Q: The target is the DUF6957 domain-containing protein from Pseudoalteromonas.
Target sequence: MKLVTKLTDWAIVEVADADIGVRSKPLFLWGIVQEDQLGRYETGHYVCTSLIKSIAPTLMQVVTKSNNTYELSGSGQRIKVSIKEFEKLIEGYSPREISQLSSTTSLN
Starting nanobody, numbered sequentially along the chain: DVQLQESGGGLVQAGGSLRLSCAASGSLIFNNVDGWWRQAPGKEREFVARILRNVITDLADSVKGRFTISIDSAENTLALQMNRLKPEDTAVYYCFAGDRGRYWGQGTQVTVSS

In silico complex, binder last:
Amino acid sequence: MKLVTKLTDWAIVEVADADIGVRSKPLFLWGIVQEDQLGRYETGHYVCTSLIKSIAPTLMQVVTKSNNTYELSGSGQRIKVSIKEFEKLIEGYSPREISQLSSTTSLN
Amino acid sequence: DVQLQESGGGLVQAGGSLRLSCAASGSLIFNNVDGWWRQAPGKEREFVARILRNVITDLADSVKGRFTISIDSAENTLALQMNRLKPEDTAVYYCFAGDRGRYWGQGTQVTVSS
Repeated sequence: MKLVTKLTDWAIVEVADADIGVRSKPLFLWGIVQEDQLGRYETGHYVCTSLIKSIAPTLMQVVTKSNNTYELSGSGQRIKVSIKEFEKLIEGYSPREISQLSSTTSLN
Repeated sequence: DVQLQESGGGLVQAGGSLRLSCAASGSLIFNNVDGWWRQAPGKEREFVARILRNVITDLADSVKGRFTISIDSAENTLALQMNRLKPEDTAVYYCFAGDRGRYWGQGTQVTVSS
């Protein structure tokens, strides 16, 4: 049985203006831990993953470059963020908080 | 317990190249927000380059096309390749790592002579 981290309020994150040397669209996963079978995260904690390696939409699963498997619970969103906004997601801001900052002030 | 060690600085002629390296000790891994800042005499520390989640690179406008940032995951080292150096690049260069905290190296001097 493959161990998974189950996320809610999830977002597939595309980072704009990114140059990763292979000209692929770099995607990352953000979400709130619902259940972590690997024991890495407390329920309710945010996760901003490493680069997405594959998405299995029929299974609602995402595998990252670090070979961790995430199961997506409920509905989510796909967002496009700047490098500065991605830095904030890594630091613990949510997509909603990033959206509010972009609406009221330009992010540098 | 956690330390960053820079190497590769020195004196170089304008137009030349240097490669800075930063090694992390302890449990620190370069996979969050990692990069290089620099400080010239009499100036504030300024951003040079960063790499996010080991893949997304961002460079200051003044160094785009000349500098390249990379991570060697196997060696757990952060590198800055500096080409076509200019006297204006003269500064102390600091390694930064953001894994579960904010960690700075001691800095390495880069001097570019005309």
The structures and effects discussed here are all computed; they are likely, but none has been verified by measurement. The starting nanobody is the first template. The first candidate makes two swaps in its CDR2, Leu52Phe and Val55Trp. Leu52 packs against Ile83, Phe86, Glu87 and Ile90 on a helix of the target, and Val55 against the target's Ile20 and Leu51. What happens?

A: The pair is a much poorer predicted binder, so the template stays. The model no longer settles on a clear placement for either new side chain, so there are no contacts to compare. Both replacements are bulky aromatics, and a likely reason is that the space filled by leucine and valine doesn't accommodate them together. Which swap does more harm is unknown.

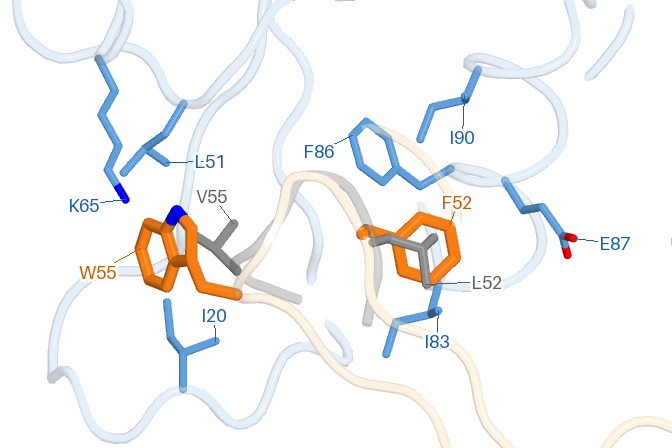
Leu52Phe and Val55Trp, with the old side chains in gray, the new ones in orange and target residues in blue, including Ile20, Leu51, Phe86 and Ile90. Here and below, any dashes link polar atoms that lie close in one sampled model; a bond that most other predictions lack is treated as absent in the text.

Q: Next, Arg50Lys and Ile56Phe, both in CDR2. Arg50 forms a salt bridge with the target's Glu87. Ile56 sits among the target's Val15, Ala18, Pro26, Phe28, Ile83 and Phe86. Does the candidate hold up?

A: It is predicted to impair binding, and the template is kept. Lys50 keeps the salt bridge to Glu87, and Phe56 keeps all of isoleucine's neighbors while adding Ile20. The losses are next door: Leu52 no longer packs on Phe86 or Ile90, and Val55 leaves Leu51. Perhaps the larger phenylalanine disturbs its neighbors, but the two swaps were not separated.

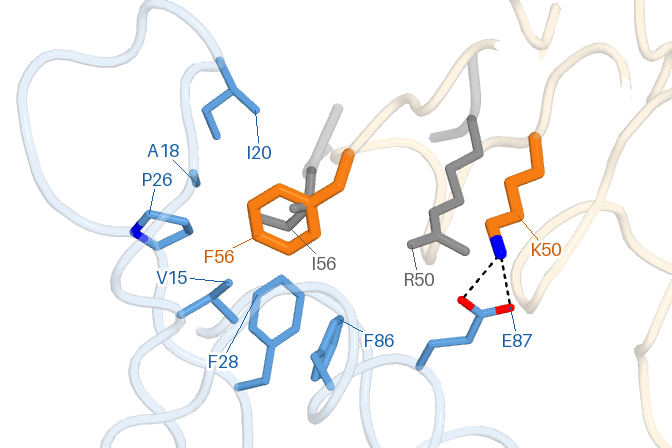
Arg50Lys and Ile56Phe, shown with target residues including Val15, Phe28, Phe86 and Glu87.

Q: The next candidate returns to Leu52 and Val55, now with polar side chains: Leu52Asn and Val55Asp. The old pair packs on the target's helix and on Ile20 and Leu51, as before. How does it fare?

A: The change is computed to be highly unfavorable, and the template stands. Neither new side chain gets a dependable placement. Asparagine is polar and aspartate charged, so both are probably ill suited to the greasy surroundings that leucine and valine occupy. The shares of the two can't be told apart.

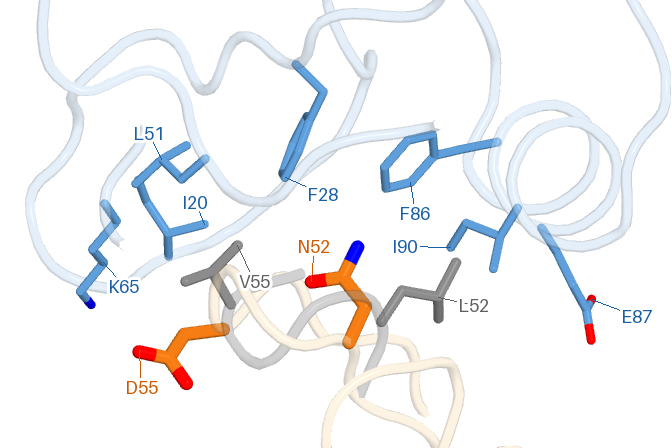
Leu52Asn and Val55Asp, laid onto the earlier design's pose, near target residues Ile20, Leu51, Phe86 and Ile90.

Q: Now a single swap in CDR2, Arg53Leu. Arg53 packs on the target's Phe28, Phe86 and Ile90, and its side chain hydrogen-bonds to the backbone of the target's Thr49. Can leucine replace it?

A: Not without a cost: the candidate is a poorer predicted binder, and the template is unchanged. Leu53 still packs on Phe28, Phe86 and Ile90, but its hydrocarbon side chain can't make the hydrogen bond to Thr49. Nearby, Val55 also loses Leu51. With the packing preserved, the missing hydrogen bond is a reasonable explanation.

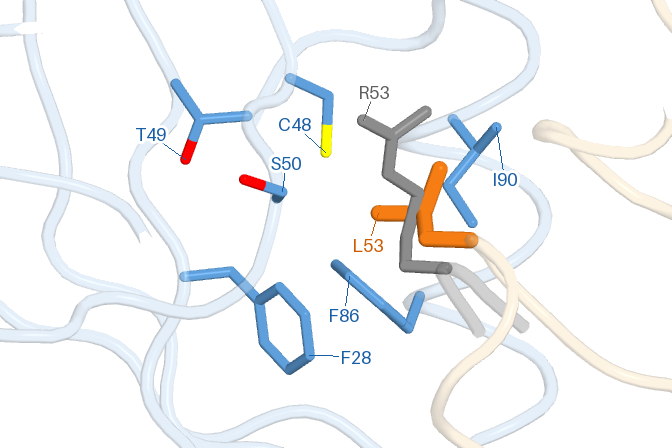
Arg53Leu, beside target residues Phe28, Thr49, Phe86 and Ile90.

Q: The next candidate combines Val33Ile in CDR1 with Gly98Lys in CDR3. Val33 packs on the target's Glu87 and Ile90, while Gly98 has no steady contact with the target. What does the pair do?

A: It is predicted to improve binding, so both swaps are carried into a new template. Ile33 keeps valine's contacts and reaches Glu91 as well. Lys98 also packs on Glu91 and forms a salt bridge with it. One extra bit of greasy bulk and one positive charge facing a negative one both look helpful, though the gain can't be divided between them.

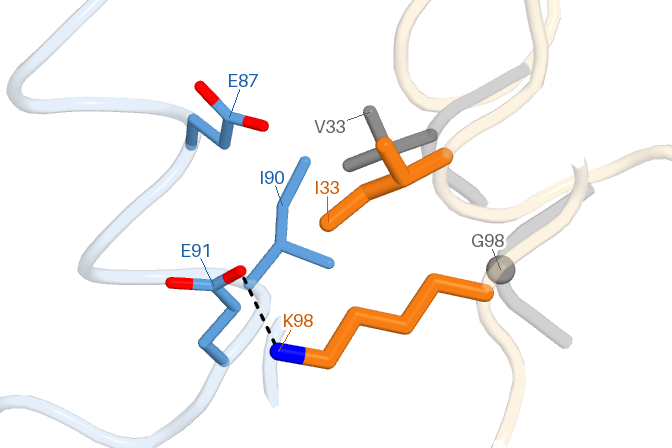
Val33Ile and Gly98Lys, facing target residues Glu87, Ile90 and Glu91.

Q: From that template, Ile33Leu is paired with Asp58Glu in CDR2. Ile33 packs on the target's Glu87, Ile90 and Glu91, and Asp58 on Ile83. Both swaps are chemically mild. Is the effect mild too?

A: No, this is a far poorer predicted binder, and the template remains. The model gives no trustworthy position for Leu33 or Glu58, so the contacts don't explain the drop. Leucine is as greasy as isoleucine and glutamate carries the same charge as aspartate, so shape or length may matter, but that is only a guess.

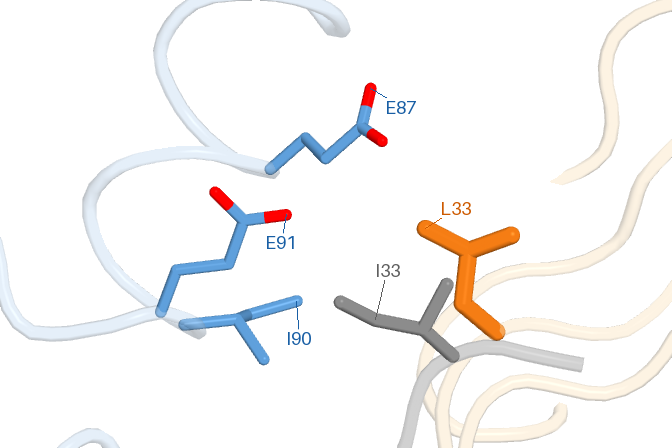
Ile33Leu, near target residues Glu87, Ile90 and Glu91.

Q: Next come Ile33Thr and Ile56Gln. Ile33 touches the target's Glu87, Ile90 and Glu91; Ile56 is surrounded by Val15, Ala18, Pro26, Phe28, Ile83 and Phe86. What follows?

A: Binding is predicted to be severely impaired, and the template doesn't change. Neither replacement settles into a clear placement. Both swaps trade a greasy side chain for a more polar one, which probably suits these mostly nonpolar surroundings badly. The candidate doesn't show which position suffers more.

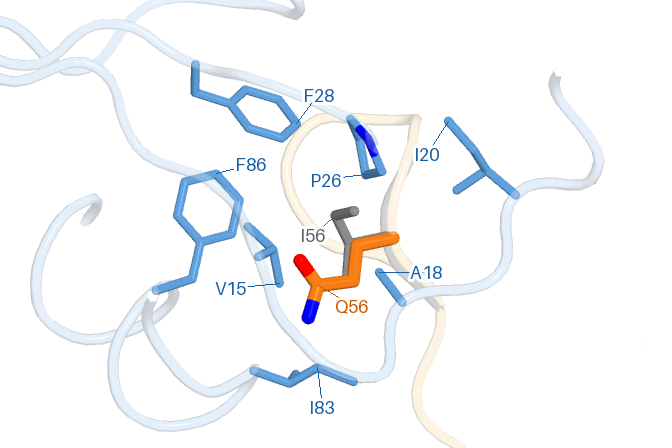
Ile56Gln, laid onto the earlier design's pose, among target residues Val15, Phe28, Ile83 and Phe86.

Q: Position 33 is changed again, this time to a charged residue: Ile33Glu, together with Leu52Met. In the current template Leu52 packs on the target's Phe86, Glu87 and Ile90, and Ile33 on Glu87, Ile90 and Glu91. What is the outcome?

A: The swaps are computed to be strongly unfavorable, leaving the template in place. Once more the new side chains have no reliable placement. Glu33 would bring a negative charge close to the target's own Glu87 and Glu91, so repulsion is a likely contributor. What Leu52Met adds, for better or worse, stays hidden.

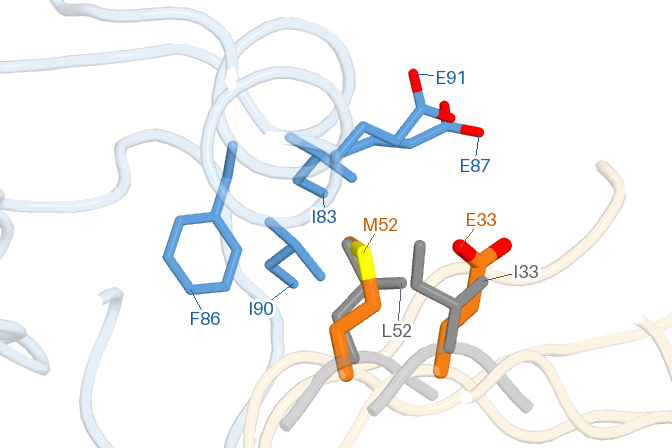
Ile33Glu and Leu52Met, with target residues including Phe86, Glu87, Ile90 and Glu91.

Q: The next candidate carries Asn32Glu in CDR1 and Ile56Ala in CDR2. Asn32 only grazes the target's Ile90, whereas Ile56 has its full set of neighbors from Val15 to Phe86. Does this pair help?

A: It is a poorer predicted binder, so the template is retained. Glu32 does no more than asparagine did, and Ala56 touches only Ile83. Leu52 gains Ile83, and the binder's Arg102 picks up a salt bridge with the target's Glu91, but Lys98 loses its contacts with that same glutamate. Alanine is probably too small to fill isoleucine's place, though Asn32Glu may also contribute.

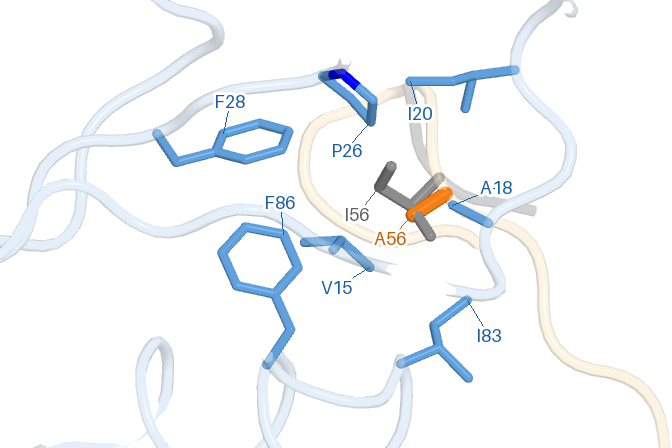
Ile56Ala, among target residues Val15, Pro26, Phe28, Ile83 and Phe86.

Q: Now Asn32Arg with Arg53Met. Asn32 still only grazes Ile90. In this template Arg53 packs on the target's Phe86 and Ile90, and its side chain hydrogen-bonds to the backbone of Cys48 and Thr49. What does the exchange bring?

A: The candidate is a better predicted binder and becomes the new template. Arg32 packs on Ile90 and hydrogen-bonds to Tyr46 and to the backbone of Ile90. Met53 gives up arginine's hydrogen bonds but packs on Phe28, Thr49, Phe86 and Ile90. The new polar contacts from Arg32 may outweigh those lost at 53, although neither swap was tried alone.

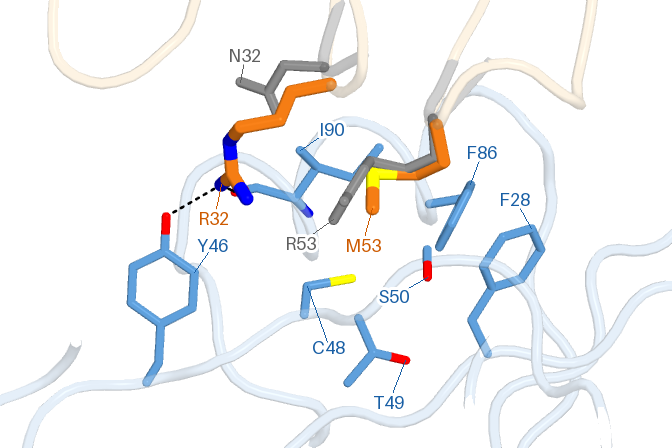
Asn32Arg and Arg53Met, near target residues Phe28, Tyr46, Thr49, Phe86 and Ile90.

Q: A single swap follows, Ile33Gln. Ile33 packs on the target's Glu87, Ile90 and Glu91. Could a side chain able to hydrogen-bond do better beside those glutamates?

A: The prediction is a much weaker binder, and the template holds. Gln33 does hydrogen-bond to Glu91, but isoleucine's packing is gone. Arg32 also loses Tyr46, Asp58 loses Ile83, and Lys98 no longer packs on Glu91. Because nothing else was changed, the fall belongs to this swap; one polar contact apparently doesn't repay the lost greasy packing.

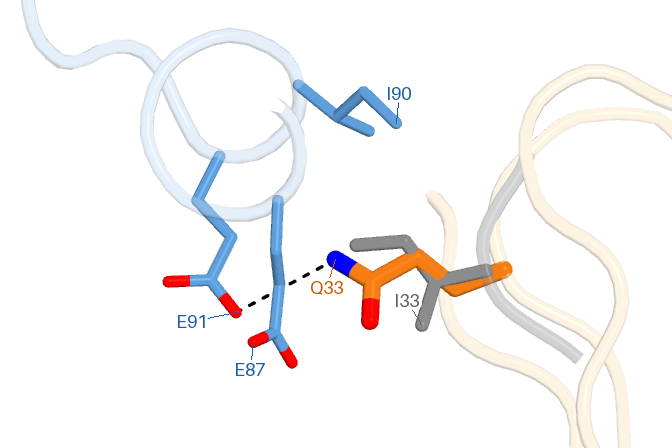
Ile33Gln, facing target residues Glu87, Ile90 and Glu91.

Q: Two CDR2 swaps come next, Ile56Asn and Asp58Ser. Ile56 packs among Val15, Ala18, Pro26, Phe28, Ile83 and Phe86 of the target, and Asp58 against Ile83. How does the candidate compare?

A: It compares very badly: binding is predicted to be greatly impaired, and the template survives. No clear arrangement emerges for Asn56 or Ser58. A polar asparagine in place of isoleucine is a plausible cause, given the nonpolar residues around it, but Asp58Ser could share the blame.

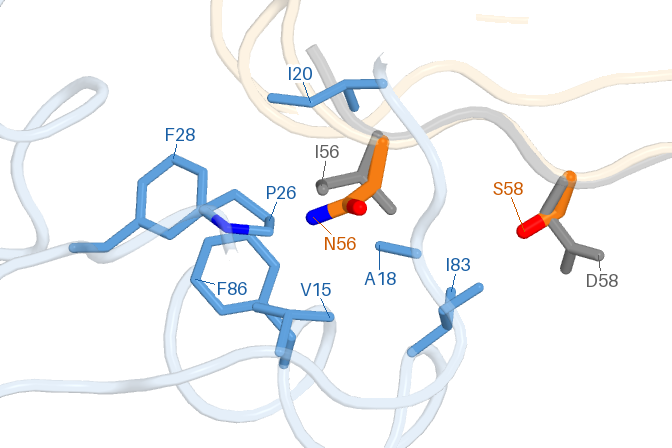
Ile56Asn and Asp58Ser, laid onto the earlier design's pose, near target residues Val15, Phe28, Ile83 and Phe86.

Q: Next, Ile33Asn and Leu52Phe. Ile33 packs on the target's Glu87, Ile90 and Glu91, and Leu52 on Phe86, Glu87 and Ile90. Do the new side chains find partners?

A: They do, yet the pair is computed to be very unfavorable, and the template is kept. Asn33 hydrogen-bonds to Glu87, and Phe52 keeps leucine's contacts and adds Ile83. However, Asn33 loses isoleucine's packing, and Arg32 loses its hydrogen bond to Tyr46. The polar asparagine is the likelier weak point, since Phe52 appears well packed, but the two were only tested together.

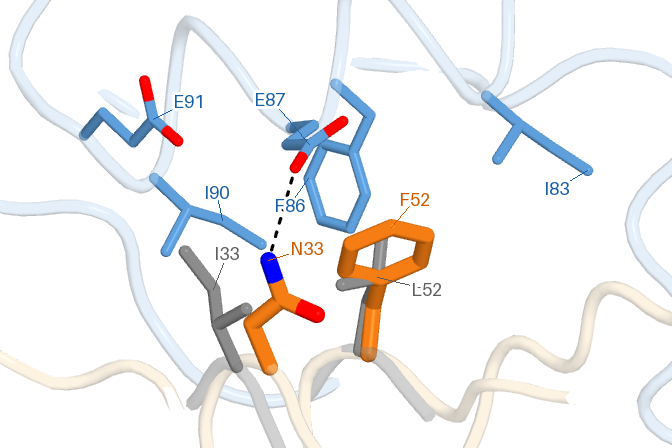
Ile33Asn and Leu52Phe, with target residues Ile83, Phe86, Glu87, Ile90 and Glu91.

Q: The following candidate has Leu52Ile and Val55Arg. Leu52 packs on the target's Phe86, Glu87 and Ile90, and Val55 now on Ile20 and Phe28. What changes?

A: Predicted binding drops sharply, so the template stays as it is. Ile52 keeps only Phe86. Arg55 packs on Phe28 and Leu51 but leaves Ile20. Met53 gains Cys48, while Arg32 loses Tyr46 and Ile33 loses Glu91. Isoleucine's different shape may explain the thinner packing at 52; the effect of Arg55 can't be separated from it.

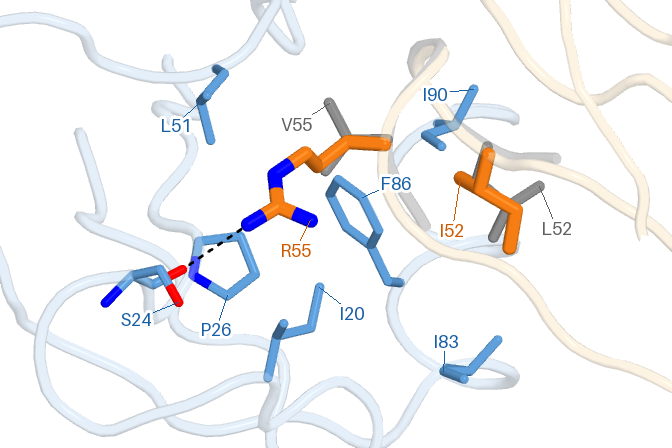
Leu52Ile and Val55Arg, near target residues including Ile20, Leu51, Phe86 and Ile90.

Q: Now Arg32Val with Val55Met. Arg32 packs on the target's Ile90 and hydrogen-bonds to Tyr46 and to the backbone of Ile90. Val55 packs on Ile20 and Phe28. Is the arginine dispensable?

A: Together the swaps make a far poorer predicted binder, and the template is not replaced. Val32 merely grazes Ile90, and Met55 keeps Phe28 but not Ile20. Ile33 also loses Glu87, and Lys98 its salt bridge with Glu91. Valine's side chain can't form arginine's hydrogen bonds, a probable part of the loss, with Met55's share unknown.

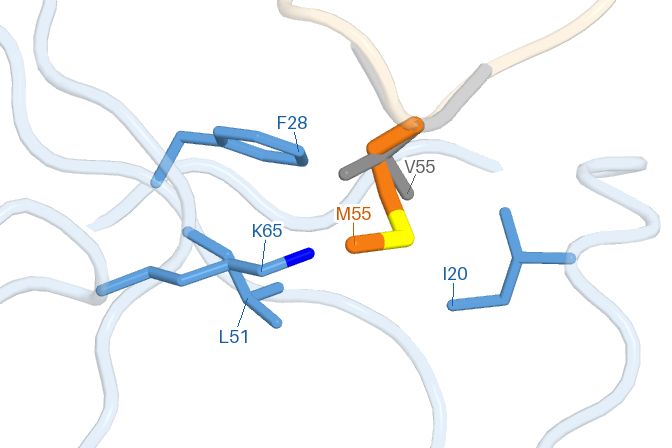
Val55Met, near target residues Ile20, Phe28, Leu51 and Lys65.

Q: Next are Leu52Ser and Ile56Tyr. The template's Leu52 packs on the target's Phe86, Glu87 and Ile90, and its Ile56 lies among Val15, Ala18, Pro26, Phe28, Ile83 and Phe86. What is predicted?

A: A severe loss of binding, with no change of template. Neither side chain has a placement the model can commit to. Serine is small and polar, so it probably can't replace leucine's greasy contacts; the bulkier tyrosine may be troublesome too, but the pair doesn't reveal the balance.

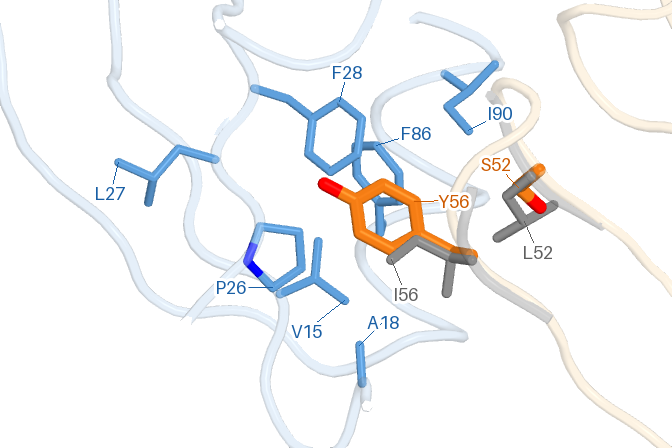
Leu52Ser and Ile56Tyr, laid onto the earlier design's pose, near target residues Val15, Phe28, Phe86 and Ile90.

Q: Two aromatic residues are tried in CDR2: Met53Trp and Asp58Tyr. Met53 packs on the target's Phe28, Thr49, Phe86 and Ile90, and Asp58 on Ile83. Does more surface mean a better binder?

A: Not here. The candidate is predicted to bind much less well, and the template is unaltered. Trp53 keeps methionine's contacts, adds Ser50, and hydrogen-bonds to the backbone of Thr49. Tyr58 keeps Ile83 and adds Lys84. These contacts look richer, so they don't explain the result, and neither swap can be singled out.

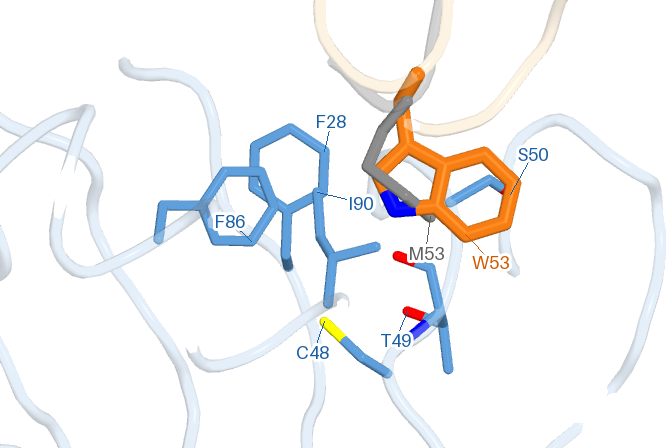
Met53Trp, beside target residues Phe28, Thr49, Ser50, Phe86 and Ile90.

Q: The next candidate is a single CDR2 swap, Asn54Glu. Asn54 has no steady contact with the target. Does a negative charge there matter?

A: It is computed to be favorable, and Asn54Glu joins the template. Glu54 only just reaches the target's Lys65, and no firm salt bridge is seen. Attraction between opposite charges is a sensible explanation, but the slender contact leaves it tentative. The improvement itself belongs to this swap alone.

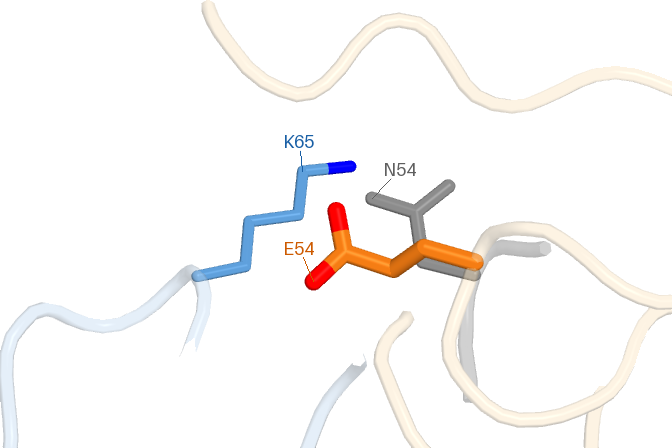
Asn54Glu, near target residue Lys65.

Q: Which design is best overall, and what separates it from the start?

A: The best is the current template, which carries Asn32Arg, Val33Ile, Arg53Met, Asn54Glu and Gly98Lys. It is a far better predicted binder than the starting nanobody.
Best design: DVQLQESGGGLVQAGGSLRLSCAASGSLIFNRIDGWWRQAPGKEREFVARILMEVITDLADSVKGRFTISIDSAENTLALQMNRLKPEDTAVYYCFAKDRGRYWGQGTQVTVSS

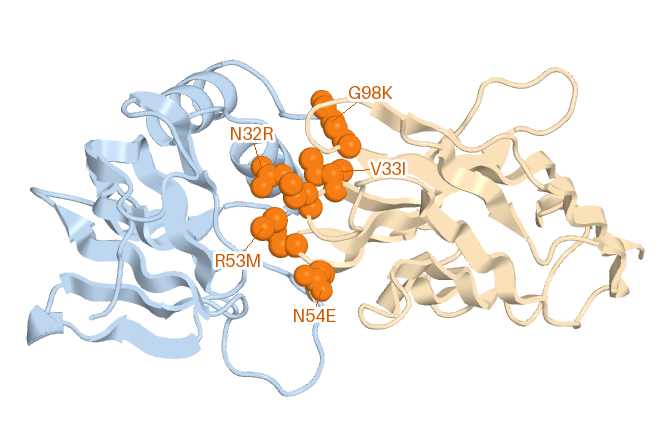
The whole complex, target in pale blue and binder in pale orange, with the side chains that differ from the start as orange spheres.

Q: What, then, does this target want from a binder?

A: The predictions favor a greasy CDR core with charged residues placed around it. At 33, isoleucine is favored against the target's Glu87, Ile90 and Glu91. Glutamine alone is much worse there, and leucine, threonine, glutamate and asparagine all fail in combinations. Isoleucine at 56, among Val15, Phe28, Ile83 and Phe86, is best left alone: larger, smaller and polar replacements all came with losses, though always beside another swap. The same doubt applies to Leu52 and Val55, where no replacement tried is favored, and to Asp58.

Around that core, positive charge suits the glutamates: Arg50 pairs with Glu87, and Lys98 with Glu91. Lysine at 50 keeps its salt bridge, but in a poorer pair. Arg32 adds hydrogen bonds to Tyr46 and the backbone of Ile90, and Glu54 may benefit from nearby Lys65. At 53, methionine works alongside Arg32, while leucine in place of the original arginine is poorer.

What to avoid is polar or negatively charged side chains at 33, and bulk added to the core for its own sake. Extra contacts are not a reliable guide either, as the candidate with Trp53 and Tyr58 shows.